Client: The target is the RNA polymerase-binding transcription factor DksA from Buchnera aphidicola subsp. Acyrthosiphon pisum.

Target sequence: MEKEKNKKTSSLNVLSIAGLQPYQKKIDEEYMNKDQILHFYKILETWKTQLQDEINHTLLYIQDNATNFPDPIDRATQEEEFSLDLRNRDRSRKLIKKIEITLKKIKEKDFGYCNSCSVEIGIRRLEARPTADLCIDCKTLAEIREKQMTG

Starting nanobody, numbered sequentially: ELQLVESGGGLVQAGGSLTVSCAASGFPIRYFNMGWSRQAPGKERELVAYINIKGQTFYEDTVKGRFTISRDNAKNTLYLQMNSLKPEDTAMYYCARMILLEIFFPYWGQGTQVTVSG

Co-folded model of the target and the binder:
């Protein structure tokens, strides 16, 4: 992979799915005031709801189709697809758990600050990664340390 | 066996219109989020349109207002209507089964080429 792109960000993201525009900062407003918190609450709740719907619909599909394939060749193909679907369900469940932890931070008034150095994570970083709990610098350092300890 | 087969691509002049189709077999598309991605030579694949299981549609900004994603659950087919085409829309177009903006590999085919000239 390489390289350097000139700034290229997809507009099809969690904000657009939630029906939200990027947050427009007001002059001299406090960080994580009620309007900002509501903005992130809507993002997180919409994201959680869509993941829950995806899990429920995958389960219904698996249940509806698990008993209706008598041909062994068709069953083998179906089992491979179900294995992939089950792994995606597990990823979605883990992400829902992260979202719930983040929603709890909103309730406890801890949302939006780095767990390591207490600086503001920032509205734009949180719009890209709503479950972030570290600022970009601390996240980068933690990833470097993790690779050195396992490597 | 699970397949997604894209079709309907071709050569069209700038300002023209084209509809590409994606016939799904082996699974009913109504249970899944579906999307269209495209890849121009030398560029990364990008998601341009997405339809969720509730029928809500979402678009990349560069195509919003020009492209329309839709599906026909009875025919198990996904569509992308492309209007006001521009040379920068030239790409191989792939449909895919999605998990919240992620393409669910390996459920895309060879794609269908759309080339916009002029």
């Amino acid at each position: 992979m390489e390289k350097e792109k000139n700034k290229k960000t997809s507009s099809l993201n969690v904000l657009s799915i939630a029906g939200l525009q990027p947050y427009q900062k007001k002059i001299d407003e406090e960080y994580m005031n009620k309007d900002q918190i509501l903005h992130f609450y809507k993002i997180l709740e919409t994201w959680k709801t869509q993941l829950q719907d995806e899990i429920n619909h995958t389960l219904l599909y698996i249940q509806d189709n698990a008993t209706n394939f008598p041909d062994p060749i068709d069953r083998a193909t179906q089992e491979e697809e179900f294995s992939l679907d089950l792994r995606n369900r597990d990823r979605s469940r883990k992400l829902i758990k992260k979202i719930e932890i983040t929603l709890k931070k909103i309730k406890e008034k801890d949302f939006g600050y780095c767990n390591s150095c207490s600086v503001e994570i920032g509205i734009r970083r949180l719009e890209a990664r709503p479950t972030a709990d570290l600022c970009i610098d601390c996240k980068t350092l933690a990833e470097i340390r993790e690779k050195q300890m396992t490597g | 066996e699970l397949q997604l087969v894209e079709s309907g691509g071709g050569l069209v002049q700038a300002g023209g219109s084209l509809t590409v189709s994606c016939a799904a077999s082996g699974f009913p598309i109504r249970y899944f989020n579906m999307g269209w991605s495209r890849q121009a030579p030398g560029k990364e694949r990008e998601l341009v349109a997405y339809i969720n299981i509730k029928g809500q549609t979402f678009y990349e900004d560069t195509v919003k207002g020009r492209f329309t994603i839709s599906r026909d659950n009875a025919k198990n087919t996904l569509y992308l209507q492309m209007n006001s085409l521009k040379p920068e829309d030239t790409a191989m177009y792939y449909c895919a089964r999605m998990i919240l903006l992620e393409i669910f590999f390996p459920y895309w085919g060879q794609g269908t080429q759309v080339t916009v000239s002029g």

Consultant: Every structure and binding effect here is computed, and none is measured in a laboratory.

Client: Is the binder variant Pro28Leu/Ile53Glu/Arg97Tyr/Ile99Tyr an upgrade over the start, whose pose is too uncertain to assign contacts?

Consultant: No, it's a predicted downgrade. The variant has no reliable pose either, so contacts cannot explain why. The start remains the parent, the best design so far.

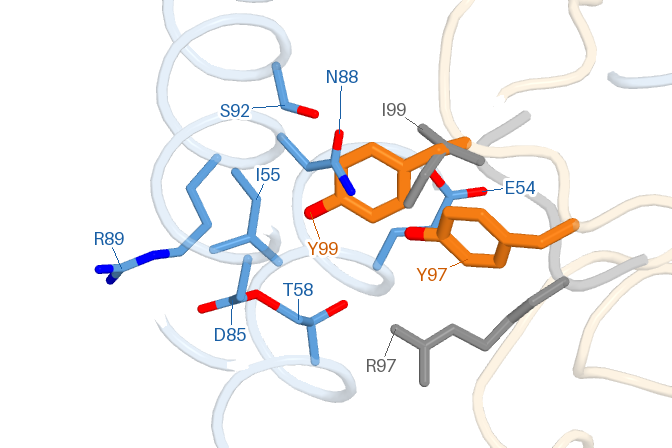
Ile99Tyr and Arg97Tyr near target Glu54, Asp85 and Asn88, with old side chains gray, new ones orange and target residues blue. Dashes in these pictures mark polar contacts in a single prediction; the discussion ignores those that don't recur across predictions.

Client: With the parent's contacts still unknown, what would you expect Pro28Thr/Leu101Gly to do to binding?

Consultant: Probably weaken it. The pose stays unresolved. Both mutations could loosen the binder's loops, though that is only an inference from their chemistry.

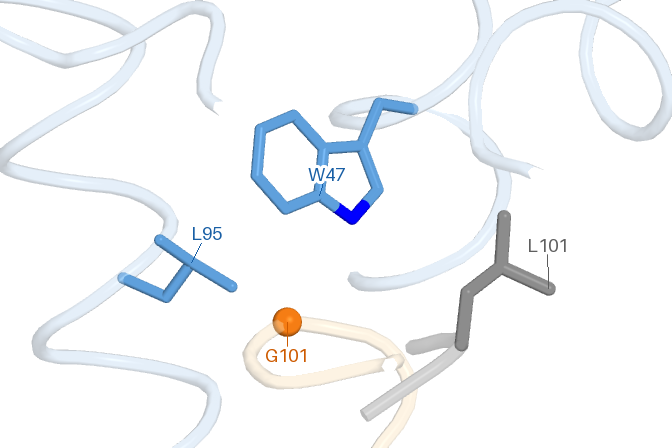
Leu101Gly near target Trp47 and Leu95, with the old binder overlaid on the new pose.

Client: Is Glu102Lys/Tyr107Lys, in CDR3 of that same unplaced parent, expected to keep, gain or lose binding?

Consultant: It is likely to gain binding, and it becomes the parent. The binder now has a defined pose, yet neither lysine holds a consistent target contact. The added positive charge may act indirectly; neither mutation can be credited alone.

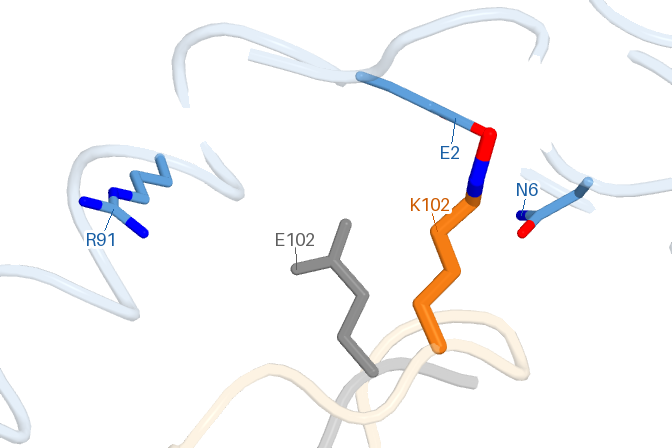
Glu102Lys with target Glu2, Asn6 and Arg91.

Client: Binder Tyr59, in CDR2, only grazes target Leu12. What's the binding outcome of Tyr59Met?

Consultant: No meaningful shift is predicted, so the parent stays. Methionine brushes target Ser11 and Leu12, suggesting a peripheral position where either side chain serves.

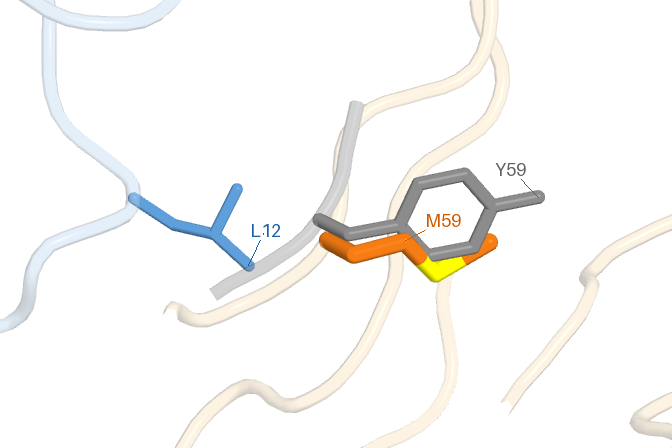
Tyr59Met beside target Leu12.

Client: In CDR1, binder Asn33 lies against target Glu54 and hydrogen-bonds to it. Is Asn33Glu an upgrade?

Consultant: No, it's a predicted downgrade, and the pose becomes uncertain. Asparagine's amide can donate a hydrogen bond to a carboxylate. Glutamate ordinarily cannot, and it probably brings two negative charges together.

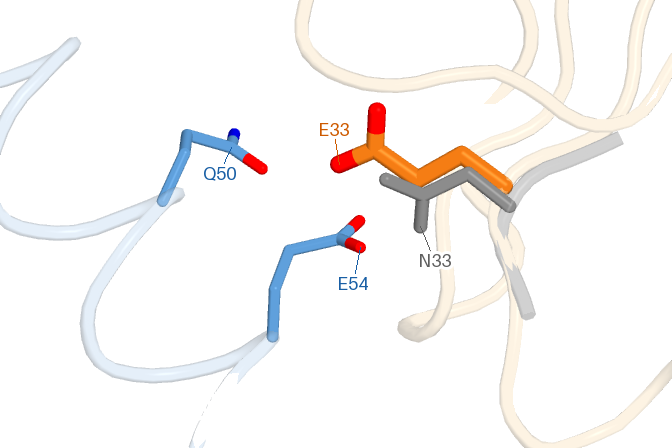
Asn33Glu with target Gln50 and Glu54.

Client: Binder Lys54, in CDR2, forms a salt bridge with target Asp53. What would you expect Lys54His to do to binding?

Consultant: Probably nothing. Histidine hydrogen-bonds to the same aspartate, which may compensate for the lost bridge. The parent keeps lysine.

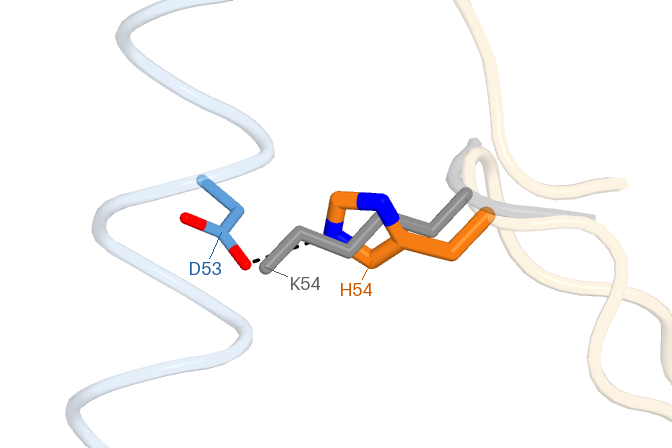
Lys54His beside target Asp53.

Client: Binder Lys102 and Phe105 have no lasting target contacts. Should Lys102Glu/Phe105Asp keep, gain or lose binding?

Consultant: It is predicted to keep it. Glu102 forms a salt bridge with target Arg91, while Asp105 finds no partner. Binder Tyr31 loses its hydrogen bond to target Asp64, so gains and losses may cancel. Neither mutation is retained.

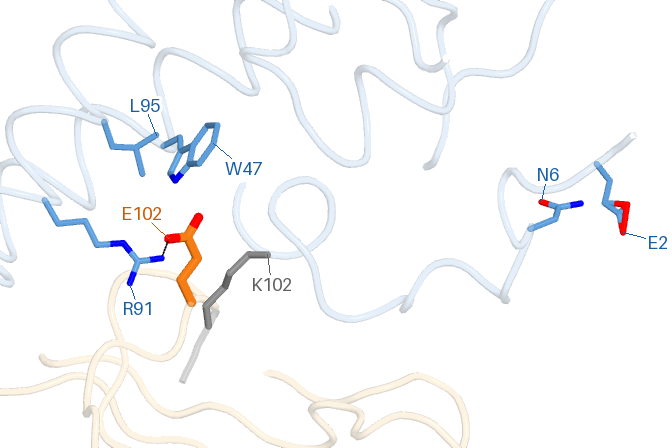
Lys102Glu with target Trp47, Arg91 and Leu95.

Client: Binder Ile53, in CDR2, rests against Asp53 and His57 on a target helix. What's the outcome of Ile53Val?

Consultant: A predicted improvement, making this the new parent. Valine keeps both contacts with one carbon fewer, and neighboring binder Asn52 gains a hydrogen bond to target Gln50. The smaller branched side chain may let the loop settle more snugly against the helix.

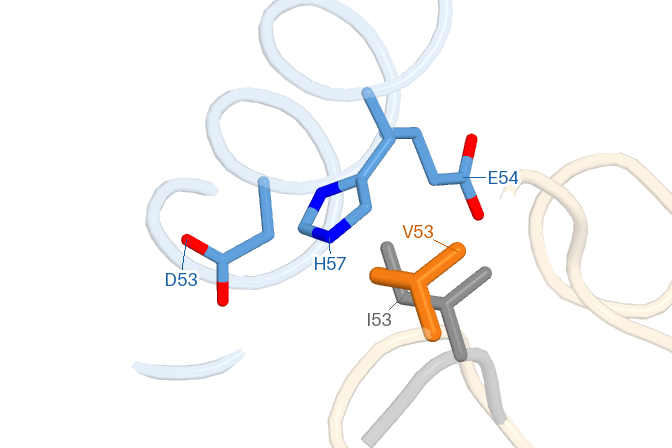
Ile53Val with target Asp53, Glu54 and His57.

Client: Is Met98Thr/Lys102Glu/Ile103Pro/Pro106Phe an upgrade? None of those CDR3 residues touches the target consistently in the parent.

Consultant: No, it's modelled as a sideways move and is set aside. Phe106 packs against target Leu84, Asp85 and Asn88, but Thr98 and Glu102 make only glancing contacts, and Pro103 makes no stable one. Binder Asn33 loses its hydrogen bond to target Glu54, possibly offsetting the new packing.

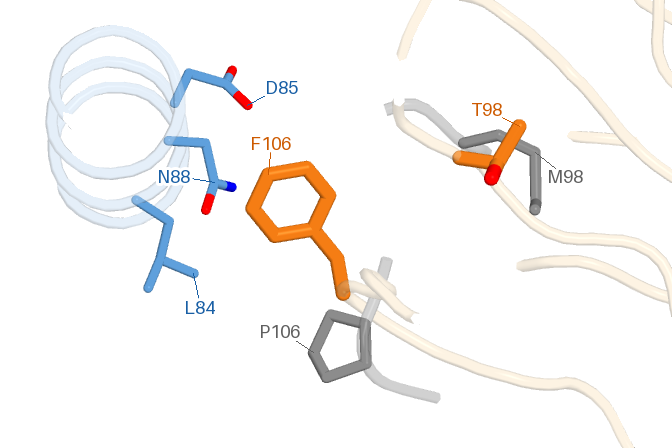
Pro106Phe and Met98Thr with target Leu84, Asp85 and Asn88.

Client: What would you expect from Leu101Gly/Lys102Glu/Ile103Pro/Lys107Tyr? Of these binder residues, only Leu101 engages the target, at Asn13 and Ile17.

Consultant: Much weaker predicted binding. Gly101 scarcely reaches target Ile17, Glu102 and Pro103 skim target Arg91, and Tyr107 has no regular partner. Losing leucine's hydrophobic bulk is a plausible cause, although this variant doesn't isolate it.

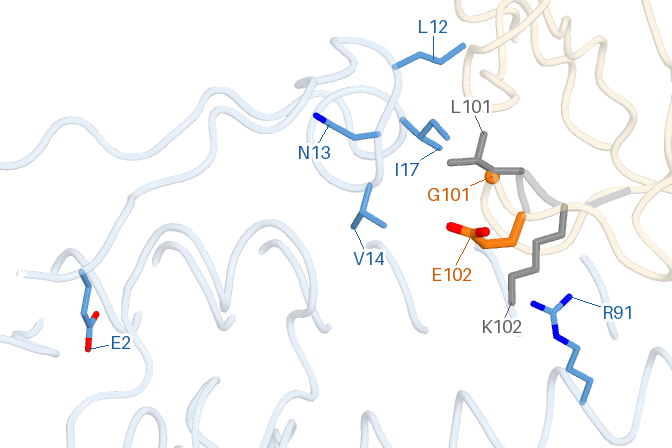
Leu101Gly and Lys102Glu with target Asn13, Ile17 and Arg91.

Client: Does Lys102Glu alone, replacing that unengaged lysine, keep, gain or lose binding?

Consultant: It is expected to keep it, leaving the parent unchanged. The salt bridge to target Arg91 appears again without a net benefit, perhaps because pairing the charges barely repays the cost of removing their water.

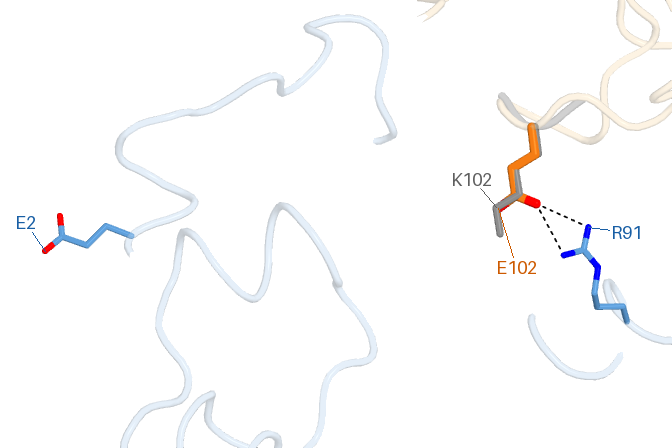
Lys102Glu with target Glu2 and Arg91.

Client: And the outcome of Lys102Glu/Lys107Tyr, replacing both partnerless lysines?

Consultant: No meaningful computed shift, so the parent stands. Glu102 pairs with target Arg91, and Tyr107 has no steady contact. These are the starting residues, so the lysines appear dispensable with binder Val53 present. The contacts don't explain why they helped before.

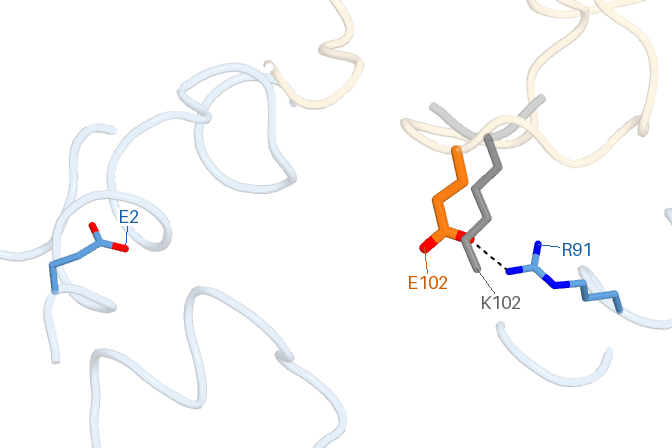
Lys102Glu in the double variant, with target Glu2 and Arg91.

Client: Binder Phe105 has no persistent target contact. Is Phe105Asn an upgrade?

Consultant: No, a predicted sideways move, and it isn't kept. Asparagine is equally unengaged. Together with the earlier aspartate, this suggests the position contributes little to the interface.

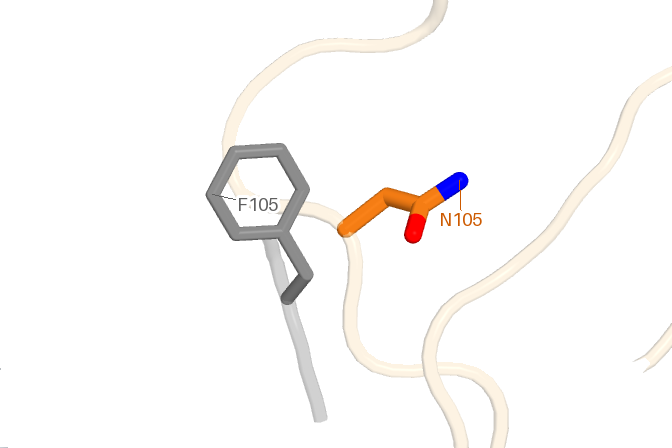
Phe105Asn, with no target residue close enough to draw.

Client: What should Pro28Thr/Met98Ile/Leu101Gly/Lys102Glu do to binding? Binder Pro28 rests on target Tyr61 and Leu101 on target Asn13 and Ile17; the other two lack firm contacts.

Consultant: The prediction is weaker binding. The pose shifts, with Thr28 still on target Tyr61 and Glu102 bridging to target Arg91, while Ile98 and Gly101 make only faint contact. Every variant so far with Leu101Gly fares worse, which casts suspicion on glycine, though it always comes with other mutations.

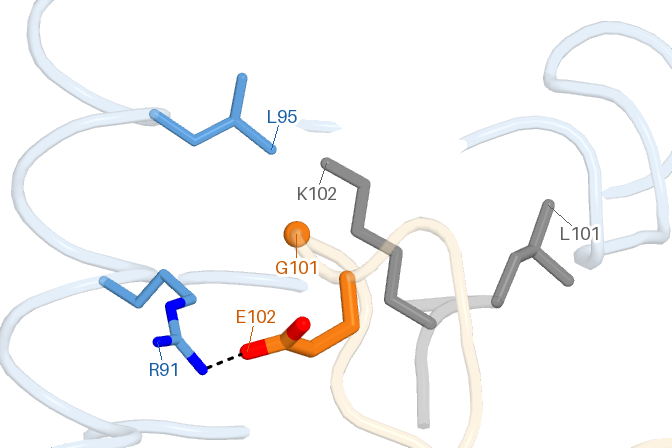
Leu101Gly and Lys102Glu near target Arg91 and Leu95, with the old binder overlaid on the new pose.

Client: Is Phe32Tyr/Val53Gln/Lys54Gln/Arg97Asn expected to keep, gain or lose binding? Binder Phe32 touches target Tyr61, and Val53 touches target Asp53 and His57. Binder Lys54 forms a salt bridge to target Asp53, and Arg97 to target Glu81 and Asp85.

Consultant: It is expected to lose a great deal, with no dependable pose left. Removing two positive charges that face acidic helices is a likely reason, but the other two mutations may contribute.

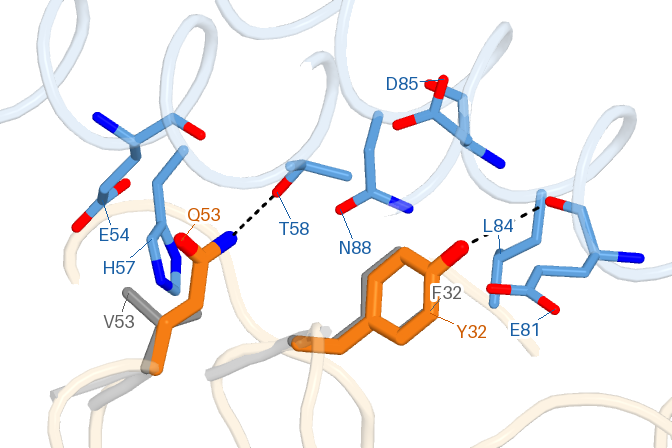
Phe32Tyr and Val53Gln near target His57, Glu81 and Asp85, with the old binder overlaid on the new pose.

Client: What's the binding outcome of Lys102Glu/Ile103Pro/Pro106Phe/Lys107Tyr? All four positions lack stable target contacts in the parent.

Consultant: A predicted improvement, and this becomes the parent. The pose shifts and all four engage. Glu102 nestles against target Trp47, Leu95, Arg129 and Thr131, hydrogen-bonding to that threonine's backbone and side chain. Pro103 meets target Arg129, Phe106 rests on target Leu12, and Tyr107 hydrogen-bonds to target Asn88. Each mutation appears in earlier variants that bring no gain, so they probably cooperate, perhaps because moving the proline reshapes CDR3.

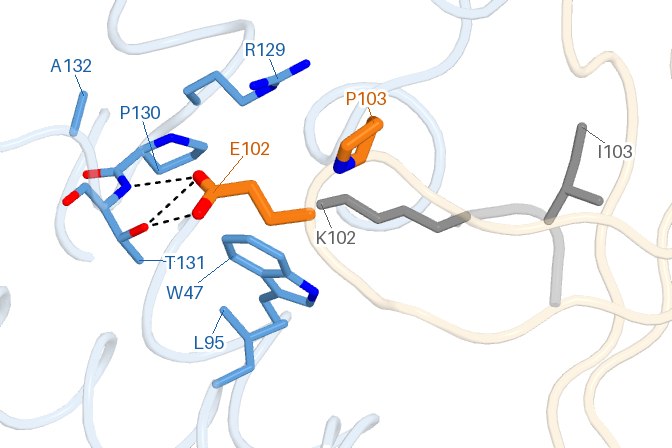
Lys102Glu and Ile103Pro near target Trp47, Leu95, Arg129 and Thr131, with the old binder overlaid on the new pose.

Client: Is Tyr50Thr/Val53Leu/Leu100Tyr/Phe104Met an upgrade? Binder Tyr50 touches target Ile17 and hydrogen-bonds to target Gln50, while Val53 sits on target Asp53 and His57. Binder Leu100 covers target Ile17, Gln50 and Leu51, and Phe104 covers target Asn13, Val14 and Ile17.

Consultant: No, it's a large predicted downgrade. Thr50 merely brushes target Leu12, Tyr100 loses target Leu51, and Met104 retains only target Asn13, although Leu53 adds target Glu54. Thinner packing over the target's hydrophobic Val14 and Ile17 probably matters, but no single mutation can be blamed.

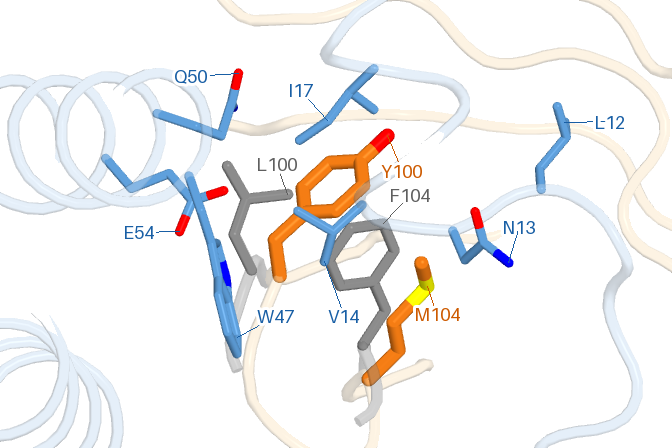
Leu100Tyr and Phe104Met with target Asn13, Val14, Ile17 and Gln50.

Client: What would you expect Leu100Phe/Glu102Leu/Pro103Leu/Phe104Leu to do? Binder Leu100 and Phe104 share target Ile17, Leu100's backbone hydrogen-bonds to target Trp47 and Glu54, and Glu102 and Pro103 hold the target's Arg129 loop.

Consultant: Probably weaken binding. In a shifted pose, Phe100 lies on target Leu12, Val14 and Ile17 without those backbone bonds. Leu102 moves to target Arg91, Ser92 and Leu95, Leu103 hardly makes contact, and Leu104 meets target Lys7 and Arg91. Hydrophobic contact alone seems a poor replacement for the hydrogen bonds that position CDR3.

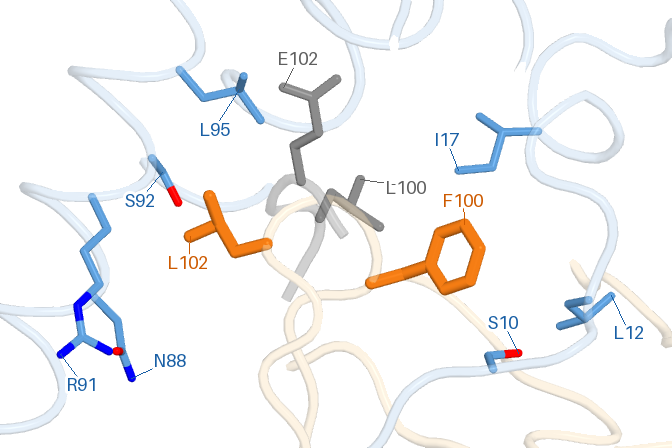
Glu102Leu and Leu100Phe with target Leu12, Ile17, Arg91 and Leu95.

Client: Binder Glu102 sits by target Trp47, Leu95 and Arg129 and hydrogen-bonds to target Thr131. Should Glu102Tyr keep, gain or lose binding?

Consultant: It is predicted to lose binding. Tyrosine still reaches target Trp47 and Arg129 and bonds to the backbone of target Ala128, but the Thr131 bonds disappear. The pose shifts, separating binder Pro103 from target Arg129 and binder Phe104 from target Asn13 and Val14. The ring may be too bulky to fit without displacing its neighbors.

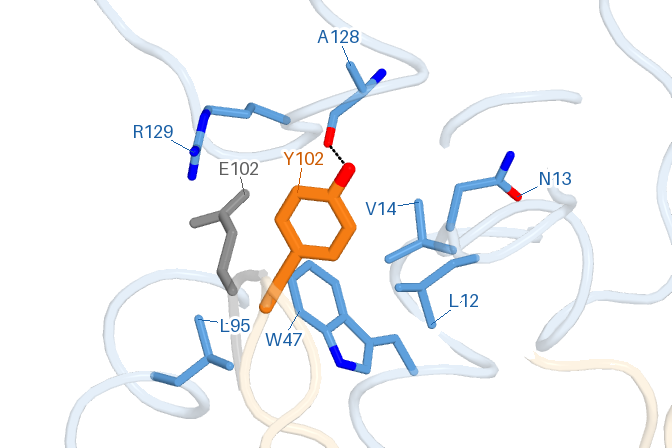
Glu102Tyr with target Asn13, Val14, Trp47, Ala128 and Arg129.

Client: Which design is best overall?

Consultant: The current parent, whose net change from the start is Ile53Val/Ile103Pro/Pro106Phe. It has a confidently modelled interface and far better predicted binding than the start.

Final sequence: ELQLVESGGGLVQAGGSLTVSCAASGFPIRYFNMGWSRQAPGKERELVAYINVKGQTFYEDTVKGRFTISRDNAKNTLYLQMNSLKPEDTAMYYCARMILLEPFFFYWGQGTQVTVSG

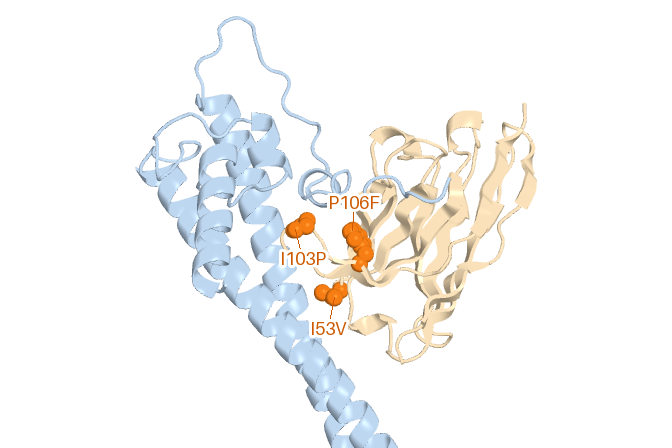
The final complex, with the target pale blue, the binder pale orange and side chains that differ from the start as orange spheres.

Client: What does this target want from a binder?

Consultant: Along its acidic helices, the predictions favor positive charges and hydrogen-bond donors: binder Arg30 and Tyr31 for target Asp64, binder Asn33 for target Glu54, binder Lys54 or histidine for target Asp53, and binder Arg97 for target Asp85. Compact valine suits binder position 53, while the rings of binder Pro28, Tyr31 and Phe32 gather on target Tyr61.

Around target Ile17, they favor the aromatic and hydrophobic packing of binder Tyr50, Phe58, Leu100 and Phe104. The rest of CDR3 does best as a set: Leu101 against target Arg91 and Ser92, and Glu102 bonded to target Thr131, accompanied by binder Pro103, Phe106 and Tyr107. Binder positions 59 and 105 appear tolerant.

The clearest things to avoid in the binder are glutamate at 33 and tyrosine at 102. With less certainty, since the mutations come in groups, the predictions also disfavor glycine at 101, neutralizing 54 and 97 together, and thinning the cover over target Ile17.